# A nanobody against an HTH LytTR-type domain, mutation by mutation

The target is an HTH LytTR-type domain-containing protein from a Flavobacteriales bacterium, and the sequence shown may be just one domain of it. The site combines a short strand, nearby loops and helices, and the end of the chain.

Target: MPEQANKLEQKPQAMRTDTNGGNKERILIKANYQLVPVNLDEILFIKALSDYVIIKTTTGKYITLSTMKDMVSSLPENVFVRSHRSFIVNLDKVSAVKGSTIEIRDSEMRFSVPIGRAYKKDFKASLNAA

Starting nanobody: QVQLVESGGGLVQAGGSLRLSCAASGFTYPVWRMEWYRQAPGKEREGVASIRARGHGTRYADSVKGRFTISRDNAKNTVYLQMNSLKPEDTAVYYCNVIVLVGGDYTENYWGQGTQVTVSA

The predicted pose of the binder on its target:
Amino acid sequence: MPEQANKLEQKPQAMRTDTNGGNKERILIKANYQLVPVNLDEILFIKALSDYVIIKTTTGKYITLSTMKDMVSSLPENVFVRSHRSFIVNLDKVSAVKGSTIEIRDSEMRFSVPIGRAYKKDFKASLNAA
Amino acid sequence: QVQLVESGGGLVQAGGSLRLSCAASGFTYPVWRMEWYRQAPGKEREGVASIRARGHGTRYADSVKGRFTISRDNAKNTVYLQMNSLKPEDTAVYYCNVIVLVGGDYTENYWGQGTQVTVSA
């Protein structure tokens, strides 16, 4: 990480306005030259795409300039966990774990997301933690 | 052997409340998640509420948000569903689902027998 902080800081623009039971937690991302609020409870997983990440939600997808490291650090750590060099998963959307494959389900949508070898120990620890 | 015993169902008037309990015993693997599902006649079983083992990751179906509260007592291995402001549409058999991590590598589901909730107009 030899980045100069004042020159190369590329962070997701996470803005949470949550209140327990009242408002949904959201993250603000830059997409299509606009700041777009994305509800955290709609996010299924996040996937790397070159210099961008794809945020896959129940209603579609968003593409924003970010590293996986910056993206995961902007999200609640007890909910969003990195499973692979190219994937972050929403633990609340995980329906099953089978070896090195995570099944994610929300209503009619079903996806399989890998657990990378280097991530398996920490991912399993996150599954066991609250 | 694993046993799940639901209780707390019954007949209640619209606007009323019920508290469901699911007592779990016999698990040899760590519990990861406990959930409530329901199934109305002629419909598919649907998720109602879910809670992770530490009580931080709760999730609710949109139709029950603000009215139902899931909770658990880890010392008793029991999950609860407090159902307030009940509507006739909440009429269903409610099922407890306990999900464990087997060997740390995969999940298994255990289901209770169900408890009937009937909400009269």

Numbering runs sequentially along each chain, without an antibody numbering scheme. All structures and binding effects here are computed, and none is measured. Each candidate is compared with the parent sequence, meaning the best design so far.

## R52Y+R54K

Q: In the binder's CDR2, R52 forms a salt bridge with target D92 and hydrogen-bonds to the N78 backbone, while R54 rests against A130. Would an R52Y+R54K variant beat the parent sequence?

A: Most likely, yes, by a wide predicted margin, and it becomes the parent sequence. Y52 hydrogen-bonds to target D92 and the L91 and D92 backbone, and packs against A130. K54 bonds to the N128 backbone, lies against A129 and A130, and pairs backbones with A130. Together they seem to secure the target's tail, though neither can take sole credit.

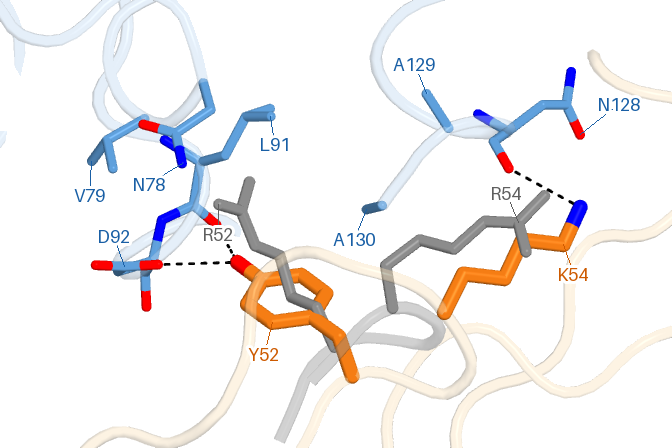
R52Y+R54K near target L91, D92 and N128 to A130, with old side chains gray, new ones orange and target residues blue. Throughout, dashed lines are the polar contacts of just the one model drawn; the discussion ignores those that don't recur across predictions.

## K54F+Y106M

Q: Binder K54 holds the target's tail, and Y106 in CDR3 leans on target K98. What happens to affinity with K54F+Y106M?

A: Predicted affinity falls sharply, and no reliable binding pose emerges. Phenylalanine cannot donate lysine's side-chain hydrogen bond, which may matter, but Y106M could also contribute.

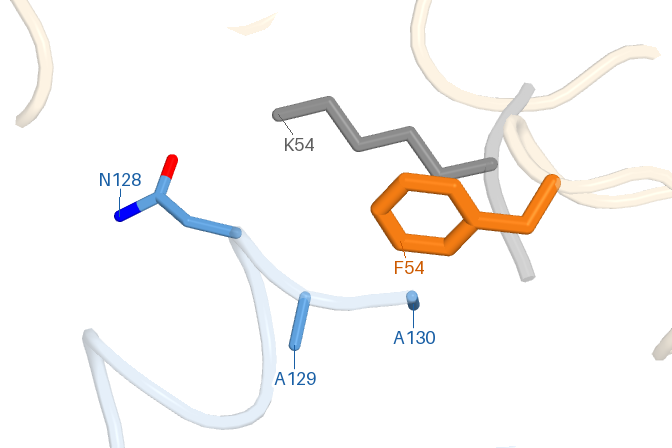
K54F laid onto the parent sequence's pose, beside target N128, A129 and A130.

## I99V

Q: Binder I99, in CDR3, only grazes target S95. Would I99V be a gain or a loss?

A: A predicted gain, so I99V is carried forward. V99 makes no lasting target contact, while binder H56 gains a backbone hydrogen bond with A130. The smaller side chain may help indirectly, by letting the loops settle.

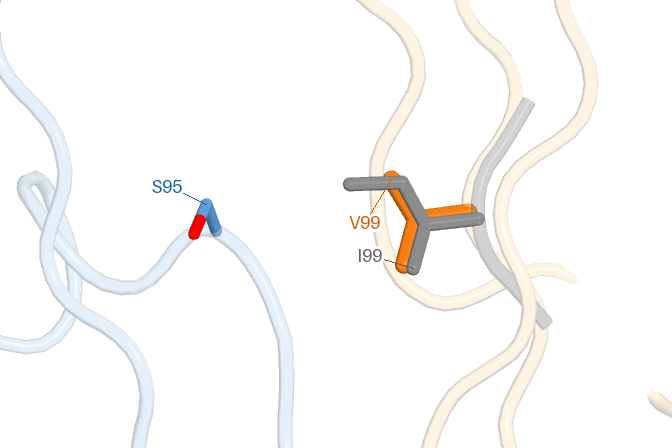
I99V beside target S95.

## Y52T

Q: Binder Y52 links target L91, D92 and A130. If the Y52T variant were built, would it bind better than the parent sequence?

A: Probably not; it is predicted to fall far short, with no convincing pose. Threonine keeps a hydroxyl but is probably too short to span these residues.

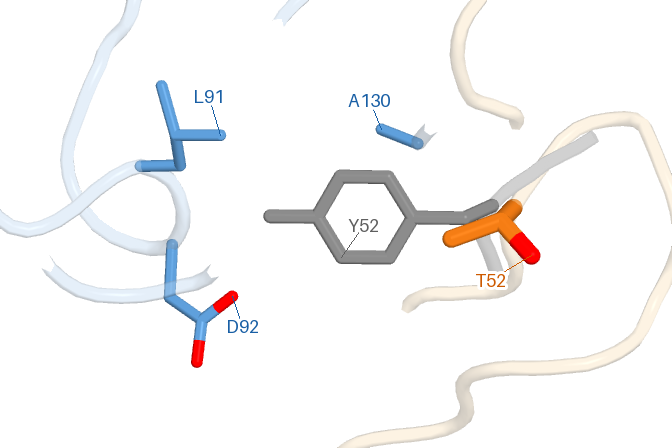
Y52T laid onto the parent sequence's pose, near target L91, D92 and A130.

## T107F

Q: In CDR3, binder T107 packs against target V97, hydrogen-bonds to its backbone and also bonds to K98. How does affinity respond to T107F?

A: Computed affinity drops steeply, and the pose becomes uncertain. Phenylalanine lacks the hydroxyl, and its rigid ring may crowd the target's strand.

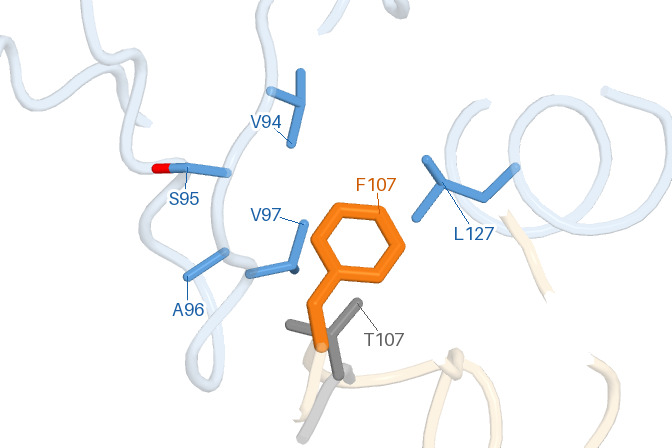
T107F near target V94 to V97 and L127.

## G104R+Y106G

Q: The backbone of binder G104, in CDR3, hydrogen-bonds to target N128, while Y106 brushes V97 and K98. Does G104R+Y106G help or hurt binding?

A: A large loss is predicted. R104 only skims target K124, and G106 skims V97. Binder Y52 loses its bond to L91, and G55 and H56 lose theirs to A130. Moving a glycine may reshape CDR3 and shift the whole binder.

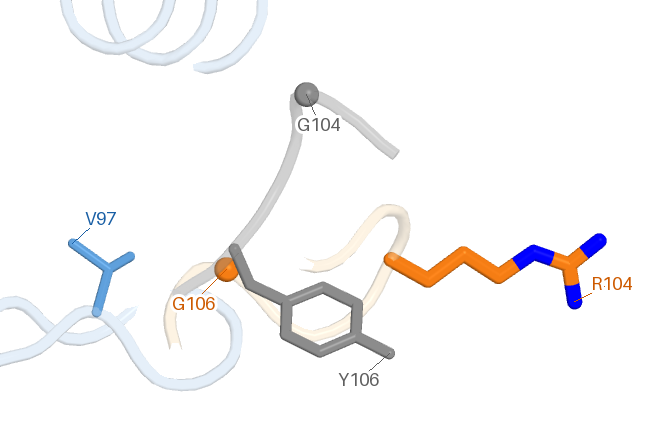
G104R+Y106G near target V97, with the old binder laid onto the new pose.

## Y29S+Y106R

Q: Binder Y29, in CDR1, has no stable target contact, and Y106 touches V97 and K98 lightly. Would Y29S+Y106R outdo the parent sequence?

A: Most likely, yes. Predicted binding improves, and both mutations are kept. S29 still makes no lasting contact and R106 only grazes V97, so the contacts leave this gain unexplained.

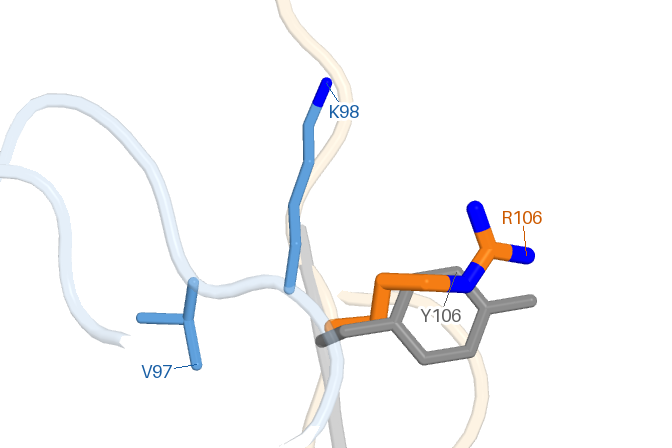
Y106R beside target V97 and K98.

## N109T

Q: Binder N109, in CDR3, makes glancing contact with target S95. What does N109T do to affinity?

A: Modelled affinity holds about steady, and the parent sequence stays. T109 grazes S95 too. Binder G55 gains a backbone bond with A129 while Y52 loses one to the D92 backbone, perhaps an even trade.

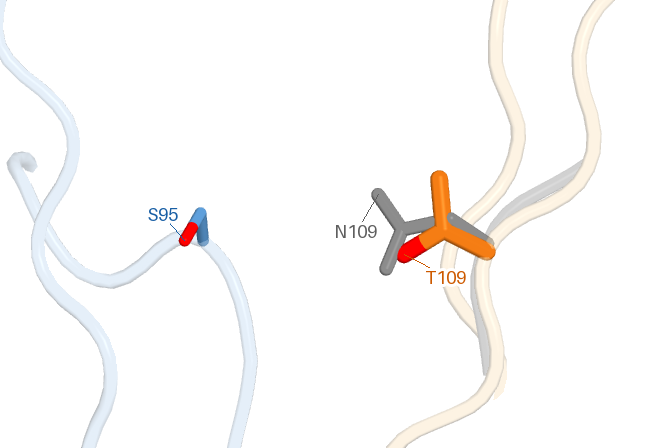
N109T beside target S95.

## R106G+N109G

Q: Binder R106 and N109 just reach target V97 and S95, respectively. Is R106G+N109G a gain or a loss?

A: A heavy loss, by prediction. G106 still brushes V97, G109 has no steady partner, and binder G104 loses its bond to N128. The added glycines may leave CDR3 too flexible.

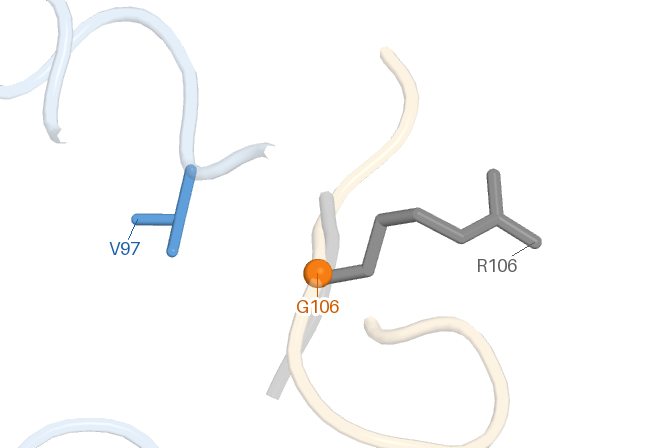
R106G beside target V97.

## Y52F+G104N

Q: Binder Y52 hydrogen-bonds to target L91 and D92, and G104 to N128. Would a Y52F+G104N variant surpass the parent sequence?

A: Probably not; it is expected to bind less well. F52 keeps the packing on A130 but loses the hydrogen bonds, as suits a ring without a hydroxyl. N104 only brushes K124 and N128, and binder G55 loses its bond to A130. Either mutation could be responsible.

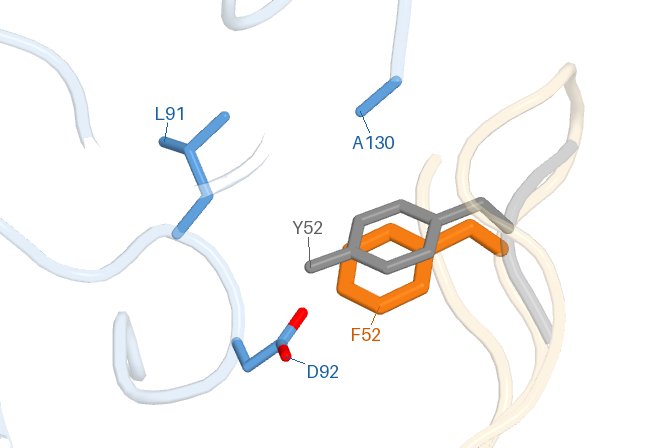
Y52F near target L91, D92 and A130.

## T107M

Q: Binder T107 holds target V97 through packing and hydrogen bonds. Where does affinity go with T107M?

A: Predicted affinity falls. M107 keeps the backbone pairing and packs more widely, against V94, A96, V97 and L127. However, the side-chain hydrogen bond disappears, and binder W32 loses contact with V94. Flexible methionine seems to fit better than phenylalanine, yet its packing apparently cannot replace threonine's hydroxyl.

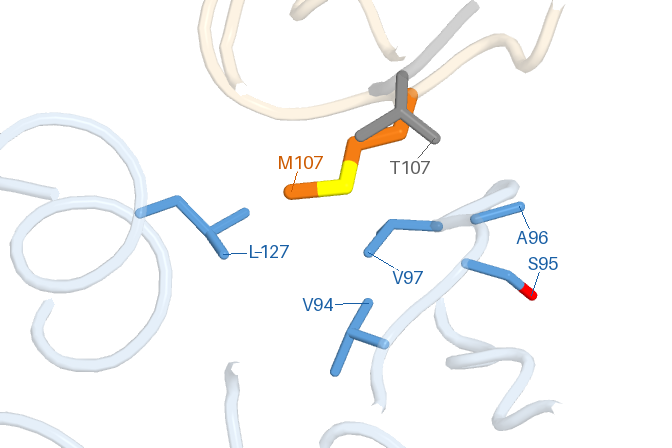
T107M near target V94 to V97 and L127.

## G55L+L101F

Q: Binder G55, in CDR2, pairs backbones with target A130, and L101, in CDR3, sits against L127 and N128. Would G55L+L101F strengthen or weaken binding?

A: It is predicted to weaken binding greatly, leaving no dependable pose. Both mutations add bulk near the target's tail, where there may be little room.

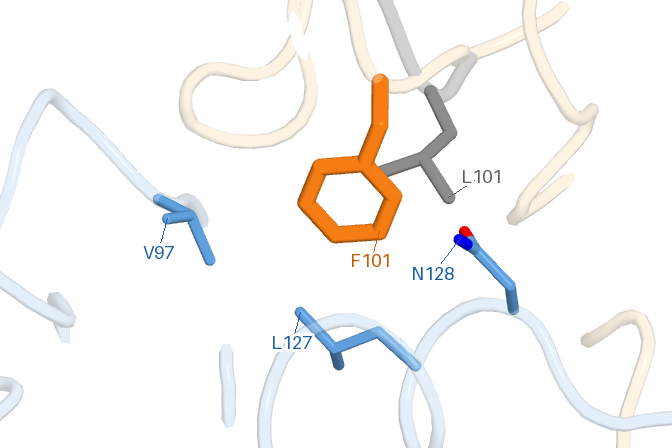
L101F near target V97, L127 and N128.

## Y52F+G55H

Q: Binder Y52 bonds to target L91 and D92, and G55 to A130. Would Y52F+G55H come out ahead of the parent sequence?

A: Probably not; computed binding is weaker. F52 packs against L91, D92 and A130, and H55 against A130, but neither keeps its hydrogen bonds. Binder H56 lets go of N78, and E44 loses its bond to S107. A new salt bridge from binder K65 to target D41 apparently does not compensate.

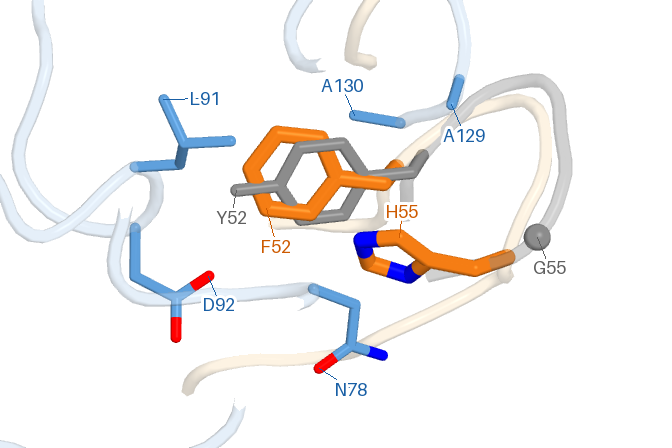
Y52F+G55H near target N78, L91, D92, A129 and A130.

## K54L

Q: Binder K54 bonds to the backbone of target N128 and A130 and packs against A129 and A130. What becomes of affinity with K54L?

A: Predicted affinity falls a long way. L54 retains only the packing on A130. Binder Y52 gains packing on D92, but G55 and H56 lose their bonds to A130, and E44 its bond to S107. Lysine's amine probably positions the tail for its neighbours, which a hydrophobic side chain cannot do.

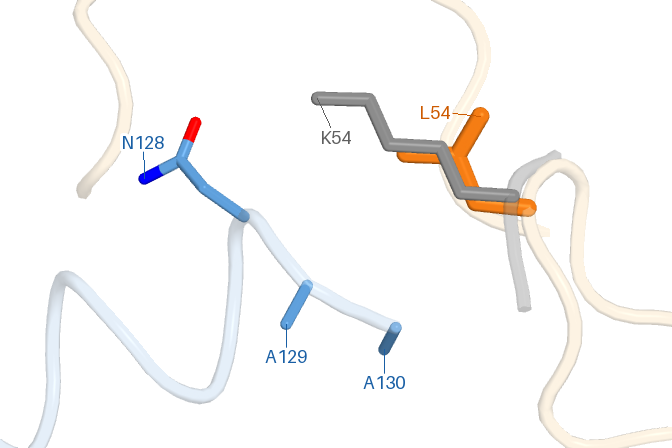
K54L beside target N128, A129 and A130.

## Y52S+G104D

Q: Binder Y52 bridges target L91, D92 and A130, while G104 bonds to N128. Does binding gain or lose with Y52S+G104D?

A: The prediction is a large loss, with no trustworthy pose. Serine, like threonine, probably lacks the reach, although replacing G104 may add to the cost.

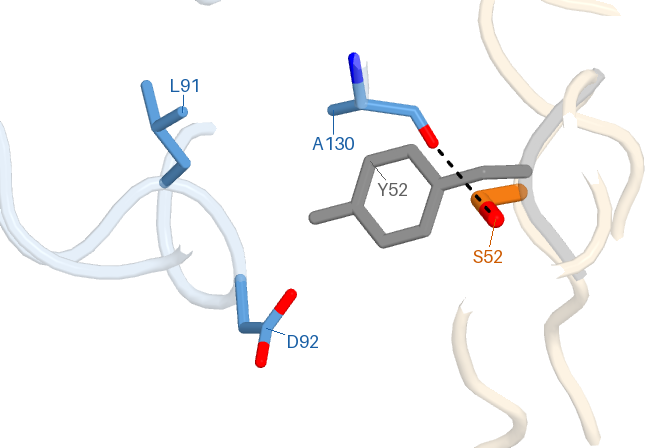
Y52S laid onto the parent sequence's pose, near target L91, D92 and A130.

## The final design

The best design carries Y29S+R52Y+R54K+I99V+Y106R. It has a confidently modelled interface and is predicted to bind far better than the starting nanobody.

Final nanobody: QVQLVESGGGLVQAGGSLRLSCAASGFTSPVWRMEWYRQAPGKEREGVASIYAKGHGTRYADSVKGRFTISRDNAKNTVYLQMNSLKPEDTAVYYCNVVVLVGGDRTENYWGQGTQVTVSA

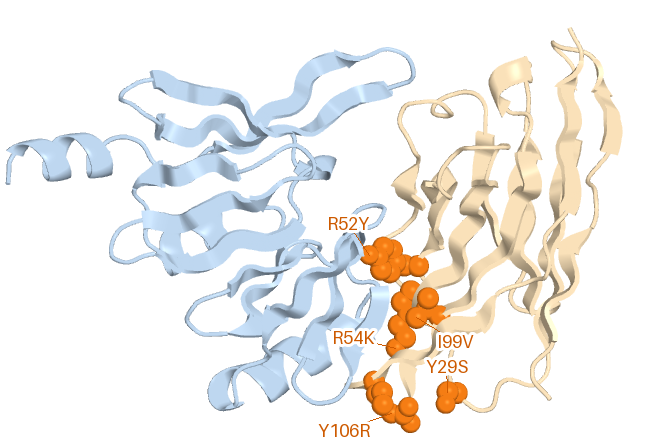
The final complex, with the target pale blue, the binder pale orange and the changed side chains as orange spheres.

## What this target wants from a binder

The predictions favor hydrogen bonds to the target's exposed backbone. In the binder, that means tyrosine at 52, with the reach and hydroxyl to engage L91 and D92; lysine at 54 for the tail from N128 to A130; and small, polar threonine at 107 beside V97.

Around these, binder W32 and L101 pack against target L127, R33 bonds to the L91 and V94 backbone, R59 forms a salt bridge with D92, and H56 engages N78 and A130. Of these, only L101 is tested, and only in a pair. Valine is favored over isoleucine at 99, and S29 and R106 are favored together.

The predictions argue against short side chains or phenylalanine at 52, hydrophobic ones at 54, bulky ones at 107, and extra glycines in CDR3. They also favor keeping G55 and G104, though each is replaced only alongside another mutation. Here, extra packing at the price of a well-placed hydrogen bond is predicted to be a poor trade.